The target, a bacterial TfoX N-terminal domain-containing protein: MSAGLPSGGLLPVSSDYLAYVLEQLAGLAGLSARRMFGGVGLYCEELFFGLIDNDTLYLRVNDDNRADYTARGMSAFRPYADRPELSMSYYEAPADVLEDPAQLVSWARRSVAVAAGKLAGKPAARRPGRAGAPKTRPQR

The starting design, a 66-residue minibinder: QRRRPRSPEELILELFRERHPEAYRLLMRAVRRGYMTEEEMRELERLLAGAGPVWIQDFISDLPIQ

Co-folded model of the target and the binder:
């Protein structure tokens, strides 16, 4: 008999759900999670690529990967239930994808690329001659 | 030139300002400054407890903690 937390709904993201998501994503190198602001943020090498809200995993989406989600009837994350017309570009991971770690990691990598591309979409700054010596690894 | 339509993210941030004005001011000061202090992080988390806007993590992920 567990004498742990007695009532359901104590945390917005249950520990069991979070542990399950992290296990399914174990193949994603550089994964970390932060429990803050009533949910969990998911990061890959500091890039915020997904979130968990109310025991639901959402992954970052742009025009390149949106069809994968909408073809399965997944909806965009709506941060305010009373304003359903306001959504963010994060979509619920389909159940069949979540249940297959290889698929989930593949879809998550695309969301990481979306996050990285968001930064790369900024105009390139001036490219001054670099004083440093960038390292290139010798190829064997 | 007409006013440009706001993006969904801009509208969500505006609603955040209306509902959590103290948290919004703290967040925007840190964004303008370019970093967030540990004390400001704790205050932001305290102000937002129970409100739960997890997407705020995306905003602060680009700010160094000092």
């Amino acid at each position: 008999m567990s004498a742990g937390l007695p009532s359901g709904g104590l945390l917005p993201v249950s520990s069991d759900y979070l542990a399950y998501v992290l296990e399914q994503l174990a193949g994603l190198a550089g994964l970390s999670a932060r429990r803050m602001f009533g949910g969990v943020g998911l990061y890959c090498e500091e890039l915020f690529f997904g979130l968990i809200d109310n025991d639901t995993l959402y992954l970052r989406v742009n025009d390149d990967n949106r069809a994968d989600y909408t073809a399965r009837g997944m909806s965009a994350f709506r941060p305010y239930a009373d304003r359903p017309e306001l959504s963010m570009s994060y979509y619920e991971a389909p159940a069949d994808v979540l249940e297959d770690p290889a698929q989930l990691v593949s879809w998550a990598r695309r969301s990481v690329a979306v996050a990285a591309g968001k930064l790369a979409g900024k105009p390139a700054a001036r490219r001054p001659g670099r004083a440093g010596a960038p390292k290139t690894r010798p190829q064997r | 030139q007409r006013r440009r339509p706001r993006s969904p993210e801009e509208l969500i941030l505006e609603l955040f300002r209306e509902r959590h004005p103290e948290a919004y001011r703290l967040l925007m000061r840190a964004v303008r400054r370019g970093y967030m202090t540990e004390e400001e992080m704790r205050e932001l988390e305290r102000l937002l407890a129970g409100a739960g806007p997890v997407w705020i993590q995306d905003f602060i992920s680009d700010l160094p903690i000092q």

The site centres on the target's Phe37, a loop residue surrounded by the binder's Leu44, Leu48, Ile56 and Ile60. The binder's fourth helix lies against neighbouring target strands that carry Met36, Phe48 and Leu51, while its first helix meets a target loop containing Pro79, Tyr80, Leu86 and Met88.

All structures are computed, and each mutation's effect is inferred from a predicted interface rather than measured. Every variant is built on and compared with the template, meaning the best design so far.

## Variant 1: R19Q, I56F

With R19Q and I56F, the binder likely ranks far below the template. Arg19 forms a salt bridge with the target's Asp82, which neutral glutamine cannot reproduce, and Ile56 rests against target Phe37, where a phenyl ring may be too bulky. The variant cannot be placed reliably on the target, so both explanations are tentative.

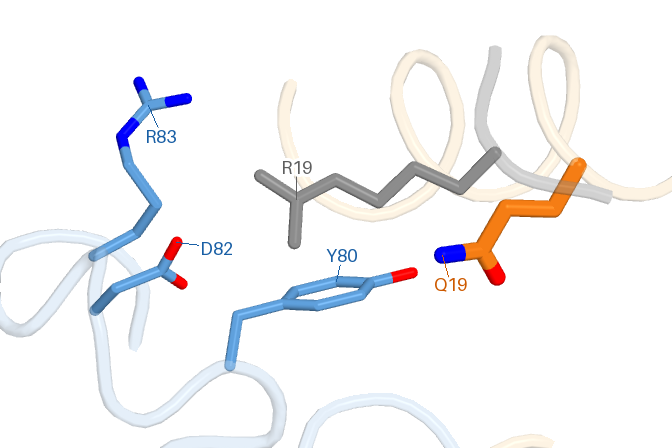
R19Q near target Tyr80, Asp82 and Arg83, with the old side chain gray, the new one orange and target residues blue. Here and below, any dashes link polar atoms that lie close in one sampled model; the text goes by what most predictions agree on, which may be fewer bonds.

## Variant 2: E45D, L48I

The E45D and L48I variant is predicted to bind the target about as well as the template. The shorter Asp45 still touches target Met36 and Phe37 and adds a hydrogen bond to the Phe37 backbone. Ile48 meets Phe37 as leucine does. These conservative mutations preserve the local chemistry, and neither is carried forward.

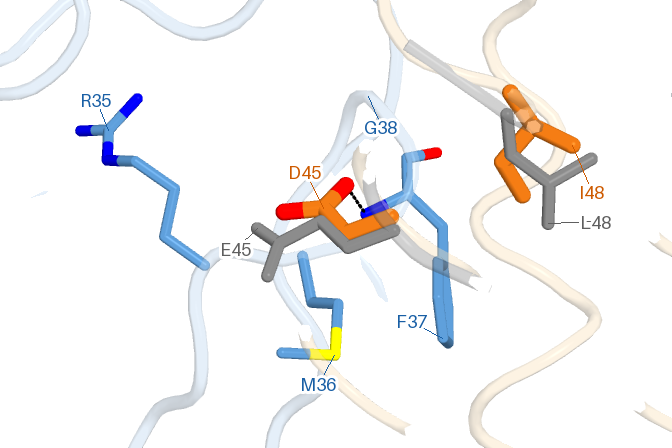
E45D and L48I beside target Arg35, Met36, Phe37 and Gly38.

## Variant 3: V54S, S61Y

When V54S and S61Y are included, the binder is expected to underperform the template. Val54 nestles against target Gly39, Val40 and Leu51 and shares a backbone hydrogen bond with Phe37. Serine trades these for a hydrogen bond to target Asp53, probably a poor return for the lost nonpolar contact. The bulky Tyr61 presses on target Phe48, and either mutation could cause the accompanying shift in the binder's position.

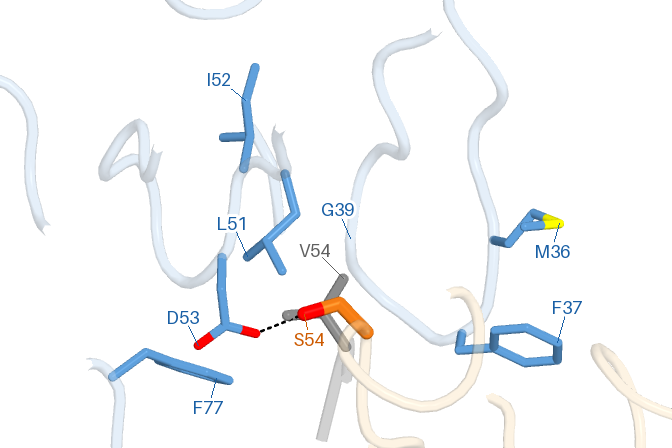
V54S among target Phe37, Gly39, Leu51 and Asp53.

## Variant 4: R19H, Q57R, I60E

With R19H, Q57R and I60E, the binder likely ranks far below the template. No dependable binding arrangement emerges. Histidine probably gives up the salt bridge to target Asp82, while Arg57 and Glu60 put charges at positions that face target Phe37. Stripping water from charged groups against a nonpolar surface is costly, which may contribute.

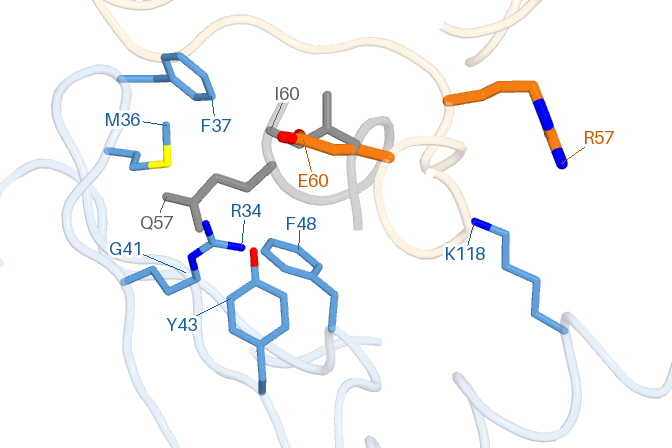
Q57R and I60E, laid onto the template's pose, near target Met36, Phe37, Tyr43 and Phe48.

## Variant 5: L44M, G52I

The L44M and G52I variant is predicted to bind the target less well. Leu44 contacts target Phe37, whereas Met44 finds no lasting partner and Ile52 only grazes the target. The binder shifts toward target Tyr80 and Met88, and its Leu48, Val54 and Ile56 lose their hold on Phe37. Opening this enclosure is a plausible cause.

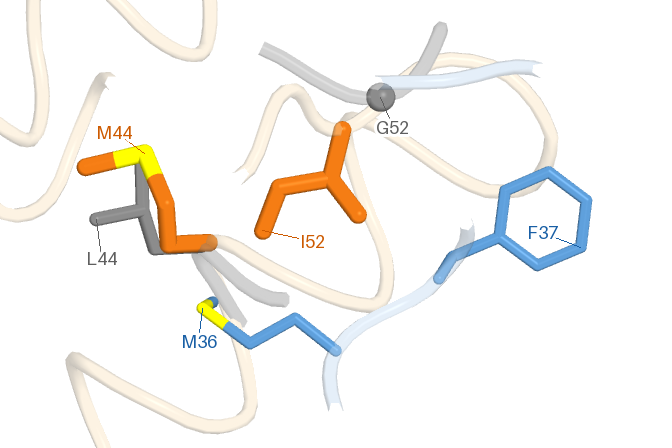
G52I and L44M near target Met36 and Phe37, with the old binder laid onto the new pose.

## Variant 6: E45D, G52N

When E45D and G52N are included, the binder is expected to outbind the template. Asp45 again hydrogen-bonds to the backbone of target Phe37. Asn52 touches the target only lightly, but binder Pro53 now reaches Phe37. Since E45D brings no gain alongside L48I, the asparagine may be helping, perhaps by settling its loop. This variant becomes the template.

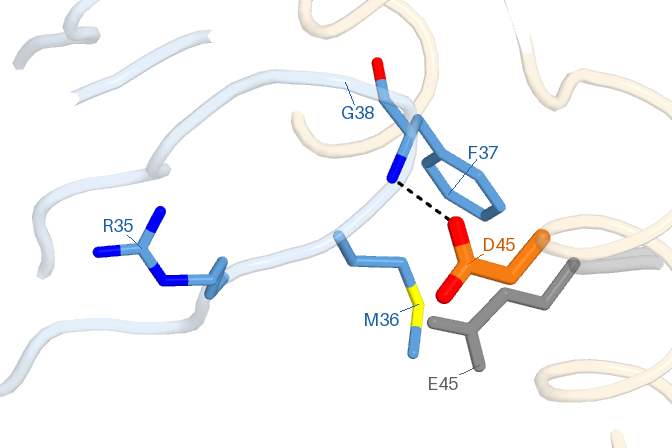
E45D beside target Arg35, Met36, Phe37 and Gly38.

## Variant 7: P8D, W55F, Q57F

With P8D, W55F and Q57F, the binder likely ranks above the template. Phe57 gives up glutamine's hydrogen bonds to target Arg34, Met36 and Tyr43 but extends to Val40 and Gly41, suggesting that a ring suits this largely nonpolar patch. Phe55 keeps target Pro79 and Met88 and exchanges Phe77 for Tyr80. Asp8 adds a hydrogen bond to the backbone of target Ser87. Their contributions cannot be separated, and all three enter the template.

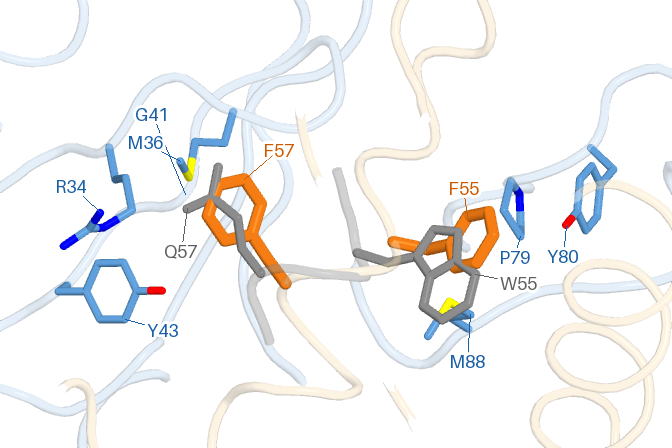
Q57F and W55F with target Arg34, Met36, Tyr43, Pro79, Tyr80 and Met88.

## Variant 8: E9Q, I12K, D58S

The E9Q, I12K and D58S variant is predicted to bind the target less well. Ile12 lies against target Pro79 and Tyr80, nonpolar contacts that the charged lysine abandons. Ser58 loses aspartate's salt bridge to target Arg60 and hydrogen bond to Tyr90, and the binder moves. Either loss could matter, while Glu9 has little contact to give up.

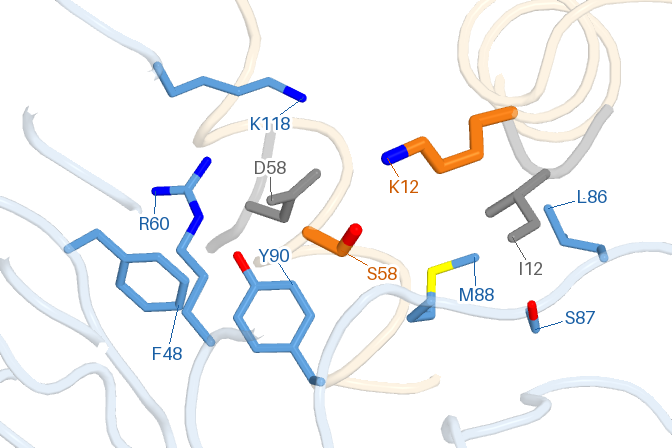
I12K and D58S near target Arg60, Leu86, Met88 and Tyr90.

## Variant 9: F16W, R32W

When F16W and R32W are included, the binder is expected to fall far short of the template. Trp16 loses the backbone hydrogen bond between Phe16 and target Tyr80, and binder Asp62 loses its salt bridge to target Lys118. Position 32 makes no consistent contact in either form. These changes hardly explain so large a drop; the bulky tryptophans may disturb the binder's own fold.

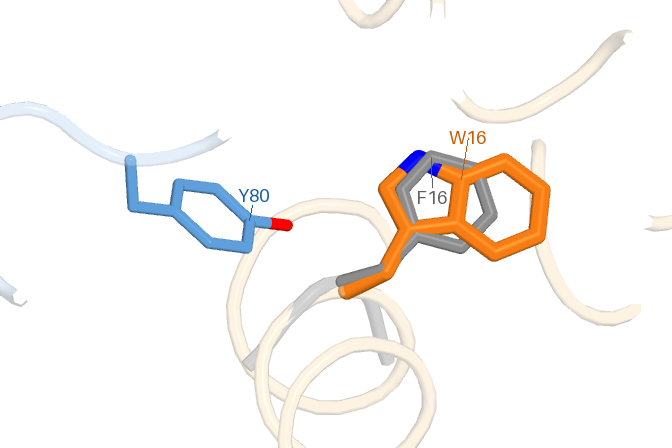
F16W beside target Tyr80.

## Variant 10: V54I, F57L

With V54I and F57L, the binder likely ranks far below the template. Leu57 retains target Met36, Phe37 and Phe48 but no longer reaches Arg34, Val40 or Gly41, so it seems to fill the patch less completely than a ring. The larger Ile54 adds contacts with target Met36 and Val40, yet here lacks the backbone hydrogen bond to Phe37. Both mutations may contribute.

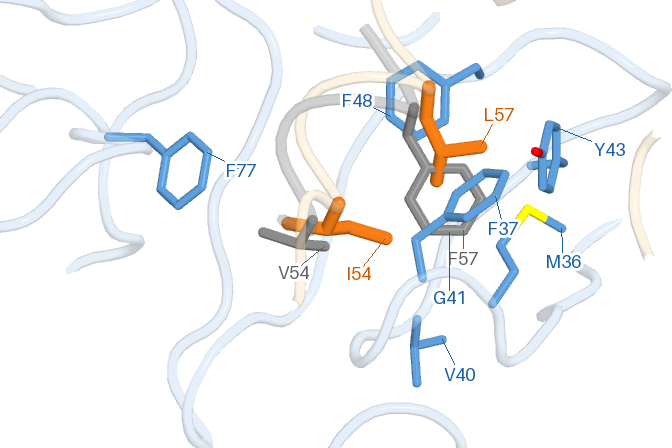
V54I and F57L among target Met36, Phe37, Val40, Gly41 and Phe48.

## Variant 11: E38L, R42P

The E38L and R42P variant is predicted to bind the target less well. Leucine removes the salt bridge between Glu38 and target Arg34, and binder Met41 also loses touch with that arginine. Position 42 only brushes target Met36, but proline lacks a backbone amide hydrogen and may distort the binder's third helix.

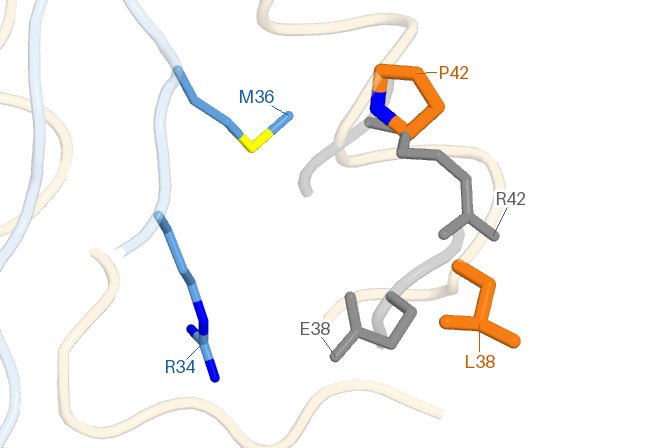
E38L and R42P near target Arg34 and Met36.

## Variant 12: R19M, R42V, V54K

When R19M, R42V and V54K are included, the binder is expected to underperform the template by a wide margin. Lys54 gains a salt bridge to target Asp53 but loses Gly39, Leu51 and the backbone bond to Phe37. Met19 stays against target Tyr80 but cannot pair with Asp82, and Val42 makes no lasting contact. The new charge pair apparently cannot repay these losses.

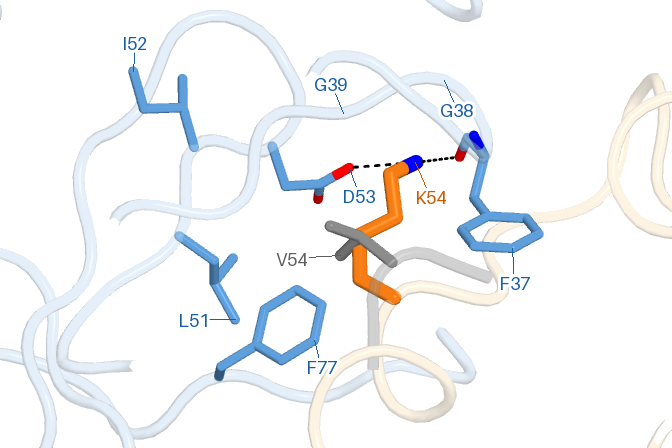
V54K among target Phe37, Gly39, Leu51, Asp53 and Phe77.

## Variant 13: P53A, S61A

With P53A and S61A, the binder likely ranks above the template. Unlike proline, alanine can donate a backbone hydrogen bond, and Ala53 now bonds with the backbone of target Phe37. Next door, Asn52 gains a hydrogen bond to target Asp53. Ala61 keeps serine's contact with target Phe48, where a methyl group may suit the ring better than a hydroxyl. Both mutations join the template, with their separate effects unknown.

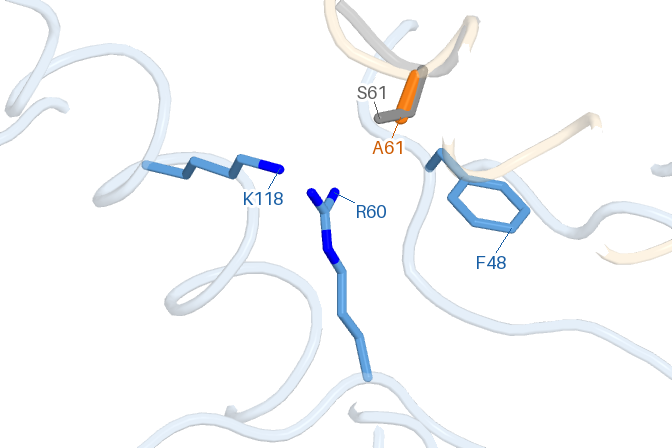
S61A near target Phe48, Arg60 and Lys118.

## Variant 14: I12W, V54K

The I12W and V54K variant is predicted to bind the target far less well. Lys54 again pairs with target Asp53 at the expense of Gly39, Leu51 and the Phe37 backbone bond. Trp12 loses target Met88, and the binder is displaced. A second large drop with V54K suggests that a long, charged side chain fits poorly here, although other mutations accompany it both times.

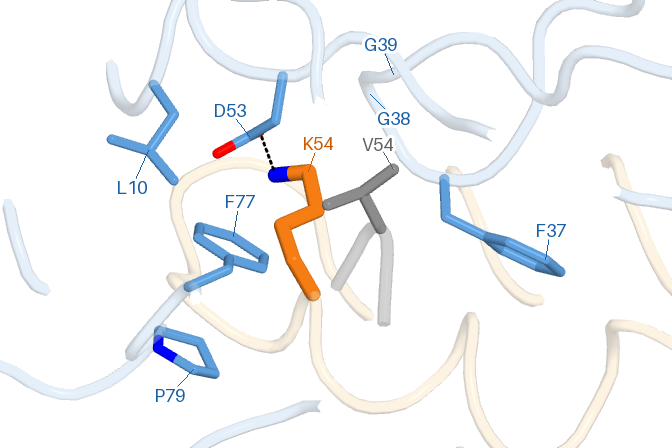
V54K near target Phe37, Gly39, Asp53 and Phe77.

## Variant 15: D45E, N52G

When the reversions D45E and N52G are included, the binder is expected to underperform the template. Glu45 keeps aspartate's contacts, this time including the hydrogen bond to the backbone of target Phe37. Gly52 loses the hydrogen bond to target Asp53 and probably loosens the loop. The contacts thus point to position 52 as the likelier cause.

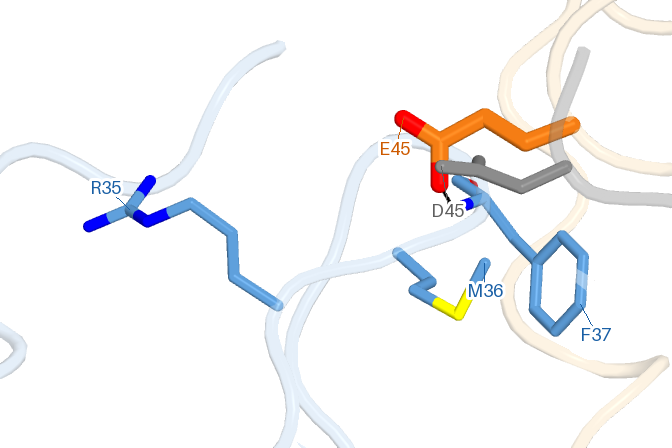
D45E beside target Arg35, Met36 and Phe37.

## Variant 16: A49V, F55L

With A49V and F55L, the binder likely ranks alongside the template. Leu55 meets target Pro79, Tyr80 and Met88 just as phenylalanine does, suggesting that a sizeable hydrophobic side chain is enough there. Position 49 makes no consistent target contact either way. The template is unchanged.

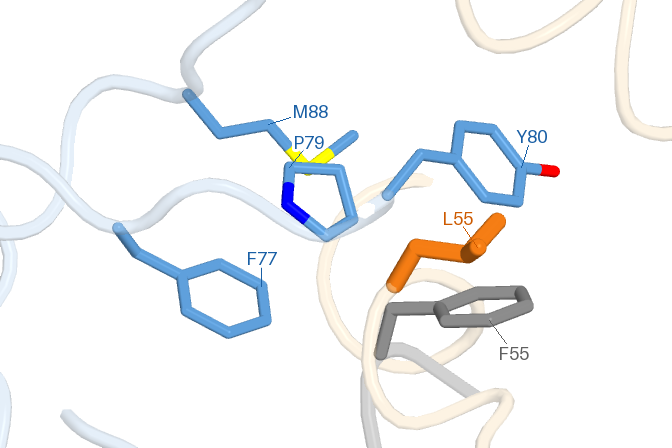
F55L against target Phe77, Pro79, Tyr80 and Met88.

## Variant 17: L11Y, I65D

The L11Y and I65D variant is predicted to bind the target about equally well. Tyr11 preserves leucine's contact with target Leu86. Near the binder's C terminus, Asp65 exchanges a glancing contact with target Arg34 for contact with Gly129. Both positions appear tolerant, but neither mutation is kept.

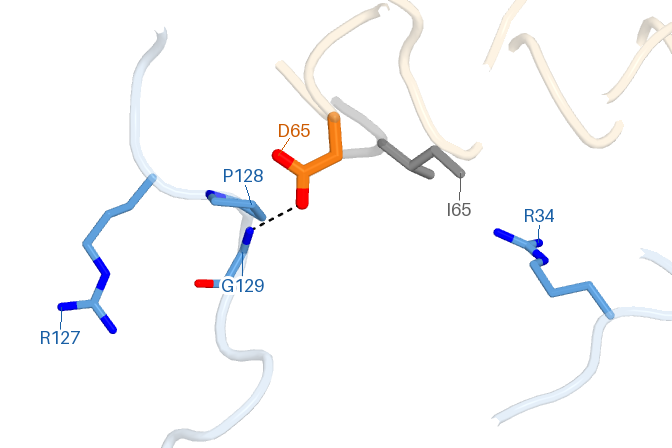
I65D with target Arg34, Arg127, Pro128 and Gly129.

## Variant 18: A53L, V54I

When A53L and V54I are included, the binder is expected to underperform the template. Both positions keep their backbone bonds to target Phe37, and Leu53 also reaches target Tyr80. Ile54 gains target Val40 while binder Phe57 loses it. The contacts do not clearly explain the decline, though isoleucine's extra bulk may crowd Phe57.

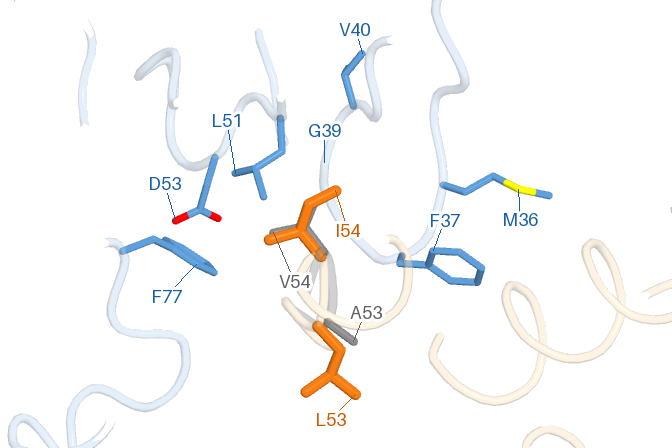
V54I and A53L among target Phe37, Val40, Leu51, Asp53 and Phe77.

## The final design

The best design is variant 13, which carries P8D, E45D, G52N, P53A, W55F, Q57F and S61A. It is predicted to bind far better than the starting design, and its interface is modelled with confidence.

Its sequence: QRRRPRSDEELILELFRERHPEAYRLLMRAVRRGYMTEEEMRELDRLLAGANAVFIFDFIADLPIQ

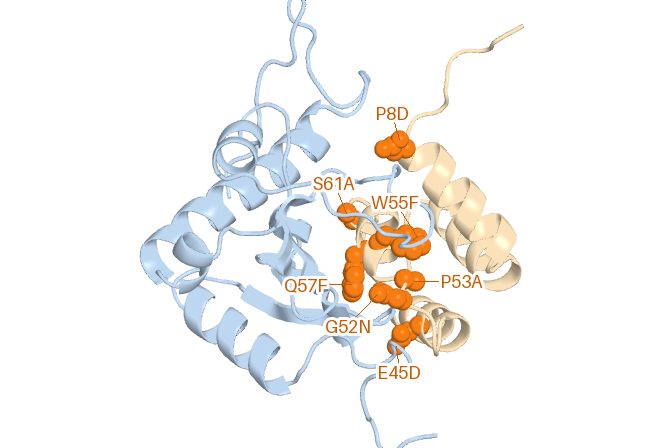
The final complex, with the target pale blue, the binder pale orange and side chains that differ from the start as orange spheres.

The predictions favor a binder that encloses target Phe37 with aliphatic side chains at positions 44, 48, 56 and 60, and hydrogen-bonds to its backbone through an acidic residue at 45 and the main chain of Ala53 and Val54. Nearby, they favor asparagine at 52 facing target Asp53, compact valine at 54, an aromatic ring at 57 and a small residue at 61 against target Phe48.

Along the target's Pro79 to Met88 loop, they favor hydrophobic binder residues at 12 and 55, with Phe16 retained. Around this core, the binder's Arg19, Glu38 and Asp62 pair with target Asp82, Arg34 and Lys118, while its Asp8 and Asp58 supply hydrogen bonds.

Because the mutations come in groups, the cautions are inferences. The predictions argue against serine, lysine or isoleucine at 54, charges at 12, 57 or 60, leucine at 57, tryptophan at 12 or 16, proline within the third helix, and loss of the surrounding salt bridges.